The target is an Antitoxin SocA-like Panacea domain-containing protein from an unclassified Actinoplanes.

Target sequence: MTFRNTYVAPMTTSASSVITAINTRRPGLKPAKQHMLMFFMQGHHLAWRDRALFDEPMHATERAVEIDASADSAEPQITDEAALNTIGYVIARYSALSPADLRTLIQASQPWQTATKPGSESRIEWAHLRDWFQRPDETDDPDDERPNRAEVAAAEAYLTSRARKLAAV

Starting minibinder: RRKVLYLAILLQRLEKKRDIVEKSGSKDIRKLYEILRKLMKDTIDAYLKNGGIDPFRFYNFLERAYRNFMKKLKKEMK

Computed backbone of the complex, before any changes:
């Protein structure tokens, strides 16, 4: 070892610290919605960084998911830039969805459905989340359909029209 | 870039399934259709407004979600 670093290099934060970060950014969210957002935070973090955002178990429930954690004001603030990026991104993309919409999206996912099968402890496995949130290998995609000219033209027209409407606001 | 174009293509393909989704009679399929449609539209808008805040990472999830939706729709229809 050429140089010793006293840095304790933990890559994973706690679920309580994540809940605290959610409360800071979106005060007043009910615990159920916080846990549903954390399903997406964990899934995207596993896919983007190949490591868990938090280690506390997440369980599939009849309504969506549950994590045995709550906000804890004694928890240190999250300083890991990758973790903060994931939290902010998921809040930006998902927090406008209602709890019912989030539940529908979660329950349609394979990691949730697998966790509800007999013989499971309801635990959502991180490996299943990572696979669900990652893109499959392009060479193994049996449903890959190349866009035709009409599809490309219609999509370009949509993007042009949409950009113009957004700029007019 | 080309990834936002592919997302727009996926959105159009999704929207072409509207009649099949209505014929399915499945409330769950209809809800999932509307949620995916909203997520795709909102992602395109975010990209167009900001030049894309990490747009291609979310594309992979949306493409996976679209393929899972198509599998579920096939199961509901013959």
């Amino acid at each position: 070892m050429t140089f010793r670093n006293t840095y304790v290099a933990p890559m994973t934060t706690s679920a309580s610290s994540v809940i605290t970060a959610i409360n800071t950014r979106r005060p007043g969210l009910k615990p159920a919605k916080q846990h549903m957002l954390m399903f997406f935070m964990q899934g995207h973090h596993l896919a983007w960084r190949d490591r868990a955002l938090f280690d506390e178990p997440m369980h599939a429930t009849e309504r969506a998911v549950e994590i045995d954690a709550s906000a804890d004001s004694a928890e240190p603030q999250i300083t890991d830039e990758a973790a903060l990026n994931t939290i902010g991104y998921v809040i930006a993309r998902y927090s406008a969805l209602s709890p019912a919409d989030l539940r529908t999206l979660i329950q349609a996912s394979q990691p949730w459905q697998t966790a509800t099968k007999p013989g499971s402890e309801s635990r959502i496995e991180w490996a299943h989340l990572r696979d669900w949130f990652q893109r499959p290998d392009e060479t193994d995609d049996p449903d890959d359909e190349r866009p035709n000219r009409a599809e490309v033209a219609a999509a370009e027209a949509y993007l042009t029209s949409r950009a113009r409407k957004l700029a007019a606001v | 870039r080309r990834k936002v174009l592919y997302l727009a293509i996926l959105l159009q393909r999704l929207e072409k399934k509207r009649d099949i989704v209505e014929k399915s009679g499945s409330k769950d399929i209809r809800k999932l259709y509307e949620i995916l449609r909203k997520l795709m539209k909102d992602t395109i808008d975010a990209y167009l407004k900001n030049g894309g805040i990490d747009p291609f990472r979310f594309y992979n999830f949306l493409e996976r979600a679209y393929r899972n939706f198509m599998k579920k729709l096939k199961k509901e229809m013959k």

All structures here were modelled, and all effects on binding were predicted from them rather than measured.

The first step changed the binder with L39W, I44M and L48D, all in helix 2. L39 had rested on the target's L97, I44 on Y158, and L48 on R162, A163 and L166. Predicted binding was far weaker, and the starting sequence remained the working design, the base for further changes. No reliable pose emerged, but aspartate may have been too short and polar to replace leucine against A163 and L166.

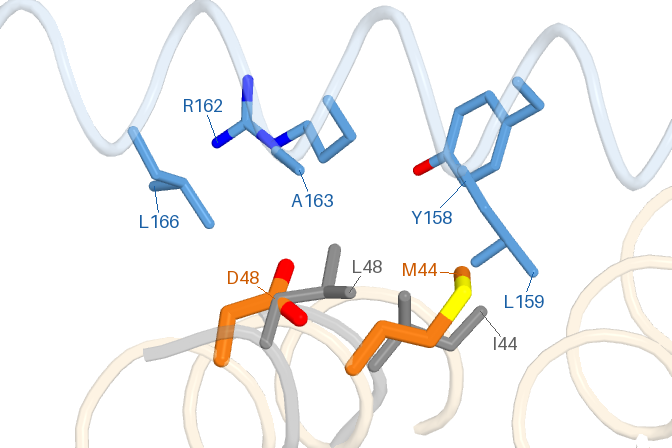
L48D and I44M overlaid on the earlier pose near target Y158, R162 and L166, with old side chains gray, new ones orange and target residues blue. Here and below, any dashes link polar atoms that lie close in one sampled model; the description keeps to bonds found in a majority of the models.

Next came I9V and Q12L in helix 1, with R57K in helix 3. I9 had touched the target's P147, E151 and V152, Q12 had contacted A154 and A155 with a hydrogen bond to the A154 backbone, and R57 had lain against W48. The variant ranked lower and was dropped. L12 gave up the hydrogen bond but reached Y158, while V9 lost V152, K57 merely grazed R93, and the pose shifted. The thinner packing at 9 and 57 may have contributed.

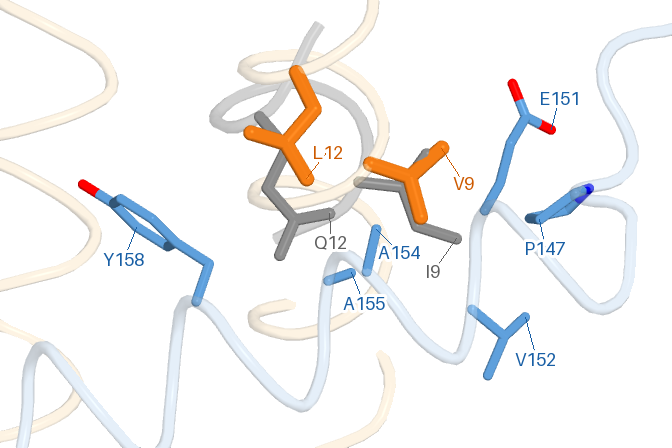
Q12L and I9V beside target P147, V152, A154 and Y158.

Step three combined A8L, L48Q and R57N. The binder's A8 had sat against target A155 and L159, L48 against R162, A163 and L166, and R57 against W48. Computed binding went down sharply. The complex could not be modelled with confidence, though leucine may have crowded a space suited to alanine.

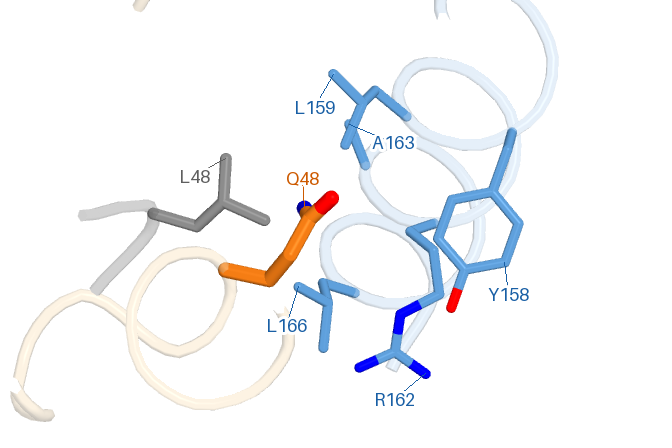
L48Q near target R162, A163 and L166.

L5V, K31E and I35L followed. L5 had covered the target's A155, E156 and L159, K31 had brushed T104, and I35 had packed against D101, T104 and L105. Predicted affinity decreased greatly. V5 kept only L159, and neither E31 nor L35 held a steady contact. Valine probably lacked reach, and glutamate may have been repelled by the target's D101.

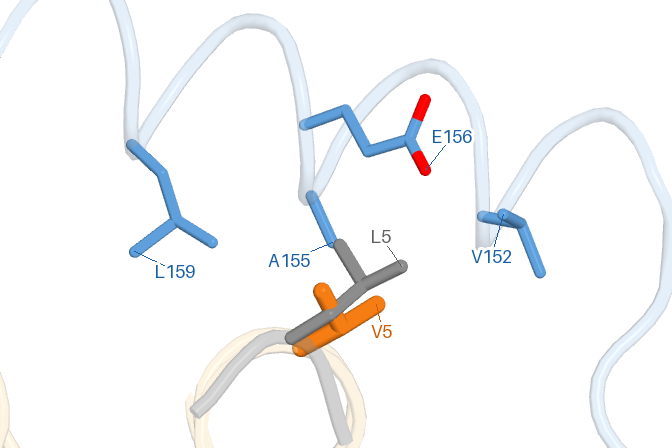
L5V facing target A155, E156 and L159.

The fifth step made R13W, L32V and F58N. R13 had formed a salt bridge with target E151 and a hydrogen bond to the E145 backbone. L32 had touched A108, and F58 had nestled among H44, Y89, R93 and Y94. This variant ranked far lower. Its pose was uncertain, but tryptophan could not have supplied the positive charge that paired with E151.

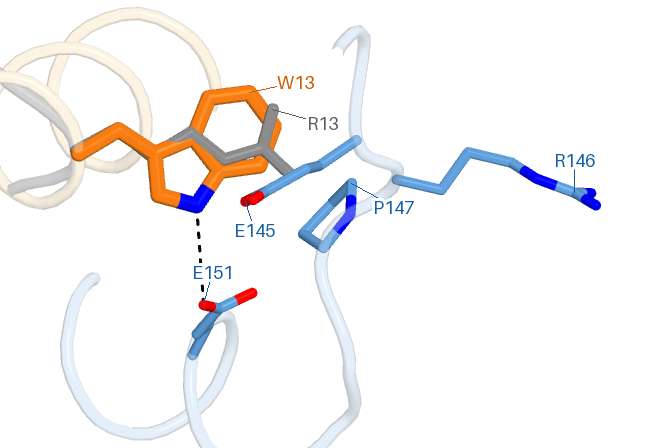
R13W near target E145, P147 and E151.

R13Y, D45N and F58Y revisited two of those sites, along with D45, which had lain against target L166 and formed a salt bridge with R162. Predicted binding was again much weaker. No trustworthy pose was found, and the removal of two charge pairs at once was a plausible cause.

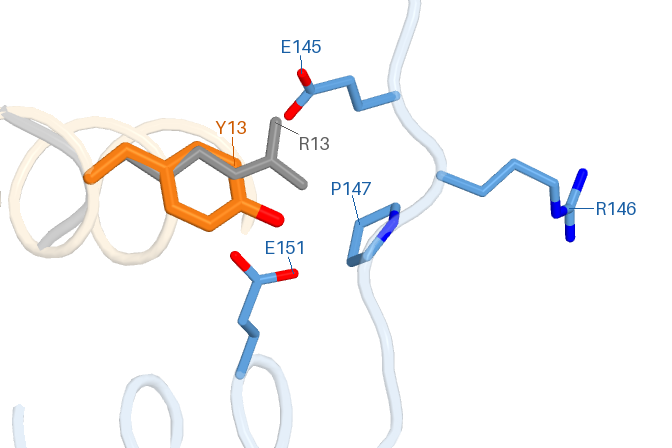
R13Y overlaid on the earlier pose near target E145, P147 and E151.

Step seven brought Q12F, K41M and F61T. Q12 had met the target's A154 and A155, K41 had skimmed Y158, and F61 had packed against H44 and F133. Computed binding went down steeply, and the binder had no dependable placement. A small threonine would probably have left the aromatic site of F61 underfilled.

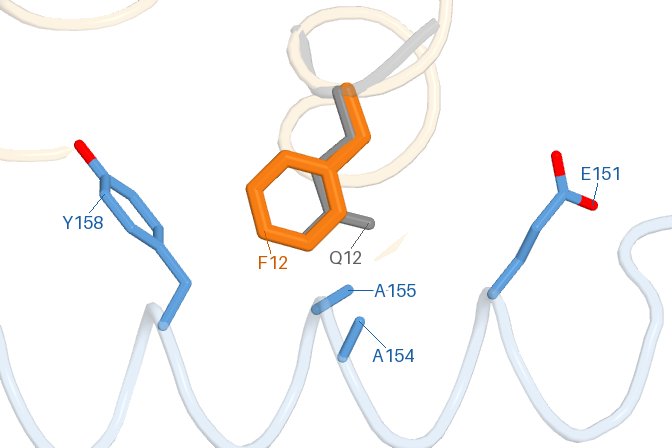
Q12F overlaid on the earlier pose near target A154, A155 and Y158.

L11R, Q12M and D54S came next. L11 had leaned on target Y158, Q12 had hydrogen-bonded to the A154 backbone, and the loop residue D54 had just reached Y89. Predicted affinity decreased. R11 still met Y158, M12 touched A154 and A155 without the hydrogen bond, and S54 made no lasting contact. The binder's K41 also came close to the target's R162, so repulsion may have added to the cost.

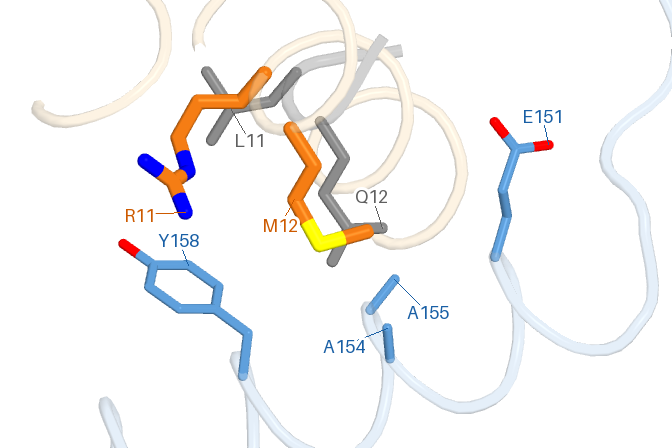
Q12M and L11R beside target A154, A155 and Y158.

The ninth step introduced L11Q, I44W and Y59A. Both L11 and I44 had packed against the target's Y158, while Y59 had lightly touched R135. The result ranked far below the working design. Without a credible pose the cause stayed open, but a polar residue and a very bulky one may have spoiled the fit around Y158.

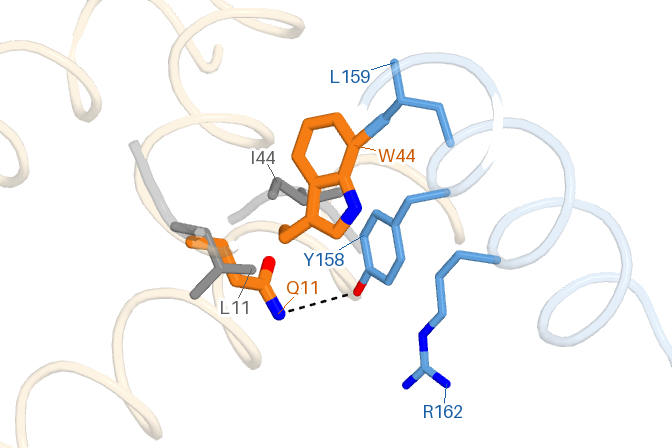
I44W and L11Q near target Y158, L159 and R162.

I35L, T43N and A46E all fell in helix 2. I35 had contacted target D101, T104 and L105, whereas T43 and A46 had only grazed R93. Predicted binding was about the same, and the changes were not kept. L35 retained all three partners, N43 hydrogen-bonded to R93, and E46 formed a salt bridge with it. The binder's F58 lost H44 and R93, however, which may have offset those gains.

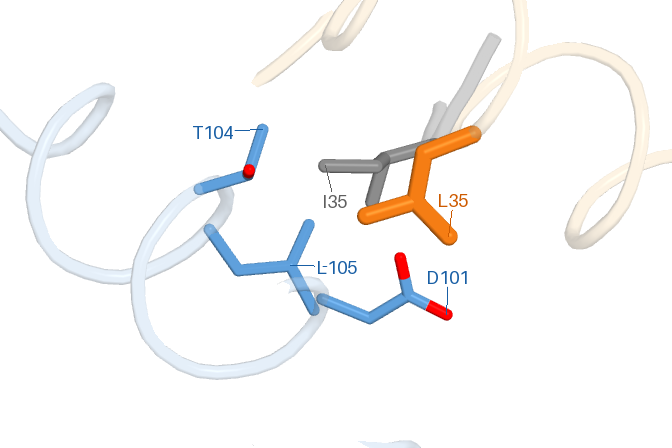
I35L against target D101, T104 and L105.

Step eleven made Q12S, R64Q and R67V. Q12 had contacted the target's A154 and A155. In helix 3, R64 had hydrogen-bonded to the D131 backbone and lain along W132 and P136, and R67 had paired with D141. Computed binding went far down. No convincing pose remained, but removing two positive charges beside an acidic target loop may have hurt.

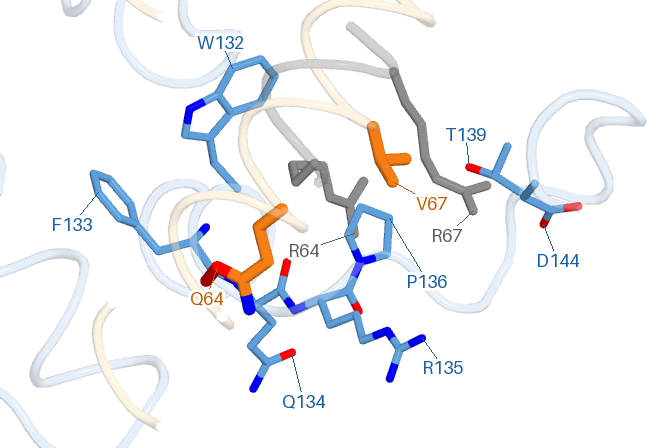
R64Q and R67V near target W132, R135, P136 and D144.

I35L returned with F58M and N68E. I35 had sat on target D101, T104 and L105, F58 among H44, Y89, R93 and Y94, and N68 against W132, with a hydrogen bond to the A108 backbone. The combination ranked lower. L35 kept its partners, but M58 touched only Y94, and E68 traded its contacts for a hydrogen bond to Q110. Since I35L had also appeared without a net penalty, the other changes were likelier causes.

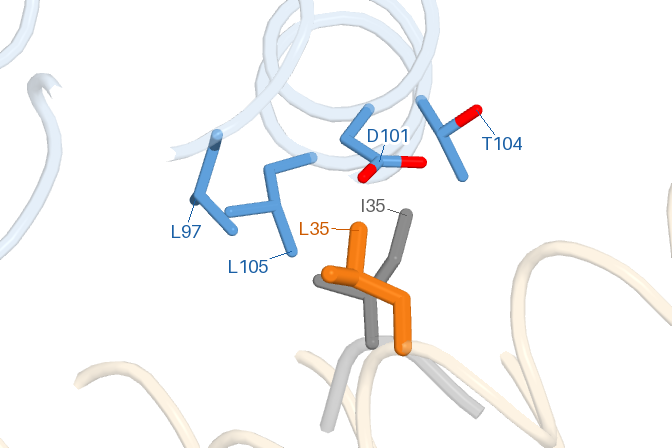
I35L near target L97, D101, T104 and L105.

Next were L32I, I53D and R64V. L32 had touched the target's A108, the loop residue I53 had no steady partner, and R64 had engaged D131, W132 and P136. Predicted affinity decreased substantially. I32 only brushed T104, D53 found no partner, and V64 kept just W132. The binder's N68 and K72 also lost A108. Valine's inability to make side-chain hydrogen bonds probably mattered.

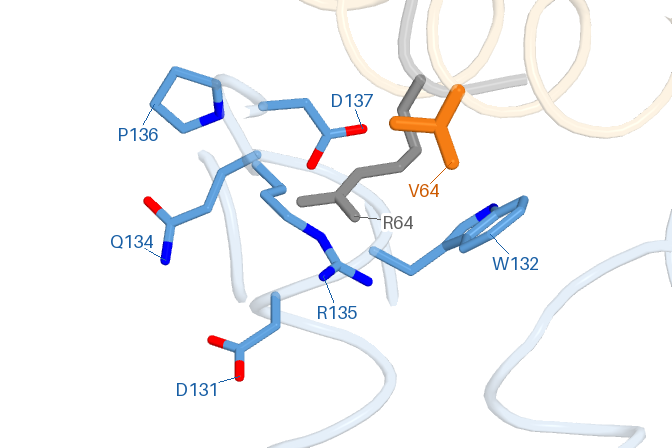
R64V beside target D131, W132 and P136.

Step fourteen tried L5E, A8M and L48H. L5 and A8 had shared the target's A155 and L159, and L48 had covered R162, A163 and L166. Predicted binding was far weaker. The pose was unreliable, but glutamate at 5 would have faced the like-charged E156, and methionine at 8 may have been too large.

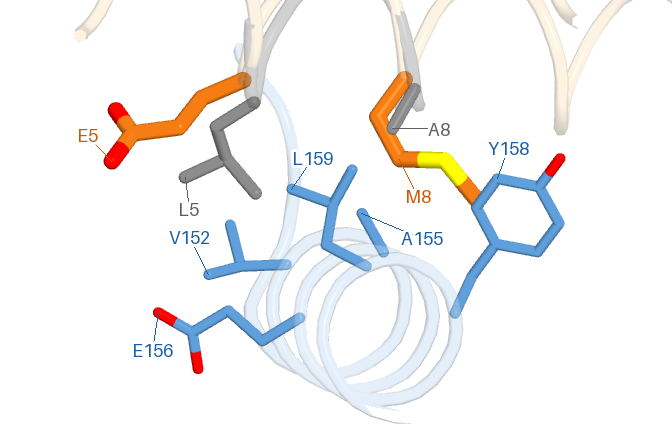
L5E and A8M overlaid on the earlier pose near target A155, E156 and L159.

P55V, R57K and R64N altered helix 3. P55 had skimmed target Y89, R57 had rested on W48, and R64 had contacted D131, W132 and P136. Computed binding went down, leaving the starting sequence still the working design. V55 had no steady contact, K57 packed against W48 and Y89, and N64 touched P136 and hydrogen-bonded to the W132 backbone. These contacts did not clearly explain the decline.

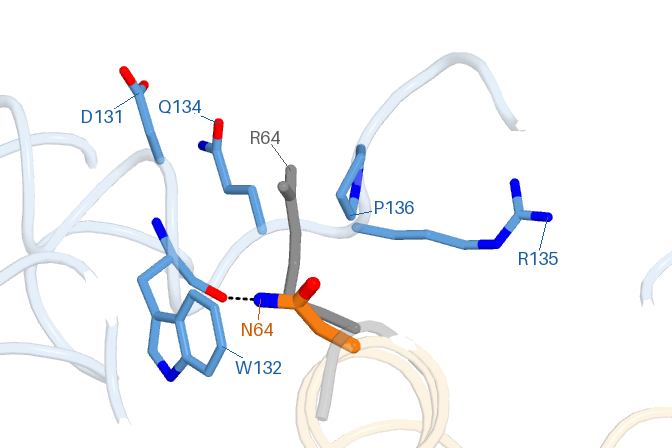
R64N near target D131, W132 and P136.

R64N was then paired with K31R and F58Q. R64 had bonded to the target's D131 backbone, K31 had scarcely reached T104, and F58 had touched H44, Y89, R93 and Y94. Predicted affinity increased, and this became the working design. R31 packed against T104, and Q58 kept only Y89. N64 lay against W132 and P136 and hydrogen-bonded to the backbones of W132, R135 and D137. Its short amide seemed suited to this loop, but the preceding step showed that it did not guarantee a gain.

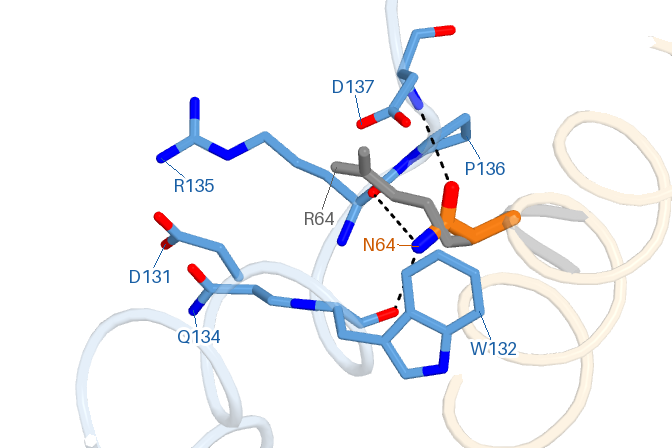
R64N beside target W132, R135, P136 and D137.

D28Q, R30I and R57K were made on that new base. D28 had grazed target T104, R30 had no steady partner, and R57 had touched W48 and hydrogen-bonded to N85, close to the positive R49. The ranking was essentially unchanged, so the working design stood. Q28 and I30 added no contacts. K57 lost N85 but gained Y89 and a hydrogen bond from its backbone to W48, perhaps an even trade.

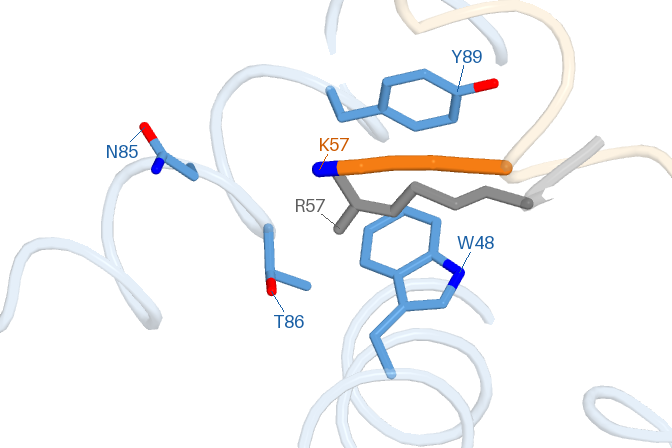
R57K near target W48, N85 and Y89.

Step eighteen made Q12L, N60G and E63F. Q12 had contacted the target's A154 and A155, N60 had touched Q134, and E63 had touched P136, having lost its R135 salt bridge in step sixteen. Predicted binding was stronger, and all three changes were kept. L12 exchanged its hydrogen bond for packing on Y158, G60 lightly skirted W132 through R135, and F63 lay against P136 and D144. The binder's Y59 also settled on R135. Added nonpolar contact probably helped, although Q12L had also been in a lower-ranked variant and could not be credited alone.

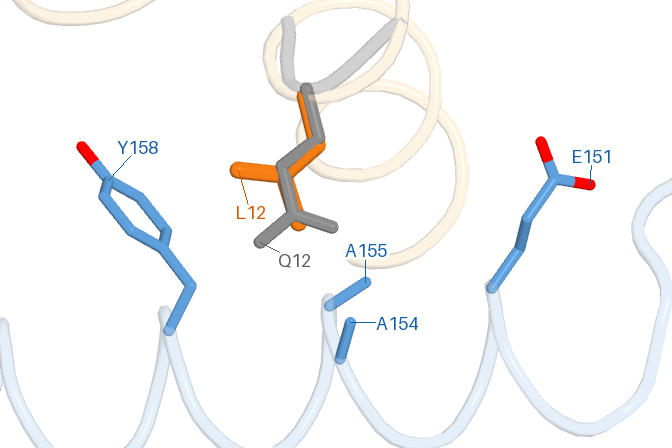
Q12L beside target A154, A155 and Y158.

That variant was the best overall. It carried Q12L, K31R, F58Q, N60G, E63F and R64N, ranked far higher than the start, and had a confidently predicted interface.

Final minibinder: RRKVLYLAILLLRLEKKRDIVEKSGSKDIRRLYEILRKLMKDTIDAYLKNGGIDPFRQYGFLFNAYRNFMKKLKKEMK

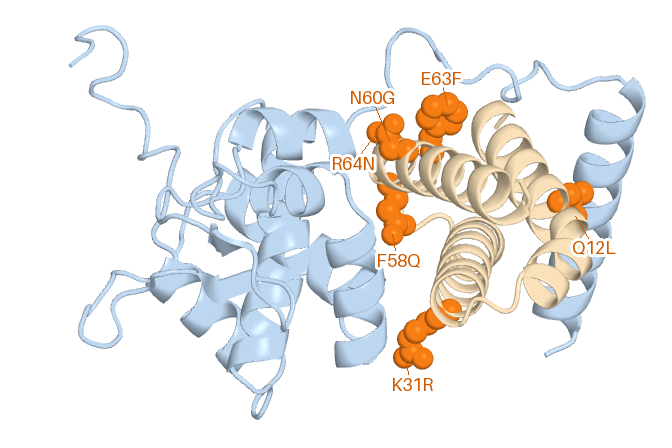
The final complex, with the target pale blue, the binder pale orange and changed side chains as orange spheres.

Because changes came in groups, the preferences at single positions remained inferences. Against the target helix running from E151 to L166, the predictions favored leucine at binder positions 5, 11 and 48, isoleucine at 9 and 44, and a small alanine at 8, with leucine also fitting at 12. Charge pairs flanked this patch, joining binder R13 to target E151 and binder D45 to target R162. Near the target's D101 to A108, they favored leucine at 32, isoleucine or leucine at 35, and arginine at 31, which finally formed a salt bridge with D101.

In helix 3, the predictions favored phenylalanine at 61 against target F40, W132 and F133, glycine at 60 with phenylalanine at 63 near P136, and arginine at 67 beside D141. Amides served as hydrogen-bonding partners, with binder Q58 reaching target R93 and Y94, and binder N64 and N68 reaching the target's backbone. The predictions argued against bulk at 8, polar or charged replacements for the leucines at 5, 11 and 48, and removal of the charges at 13 and 45.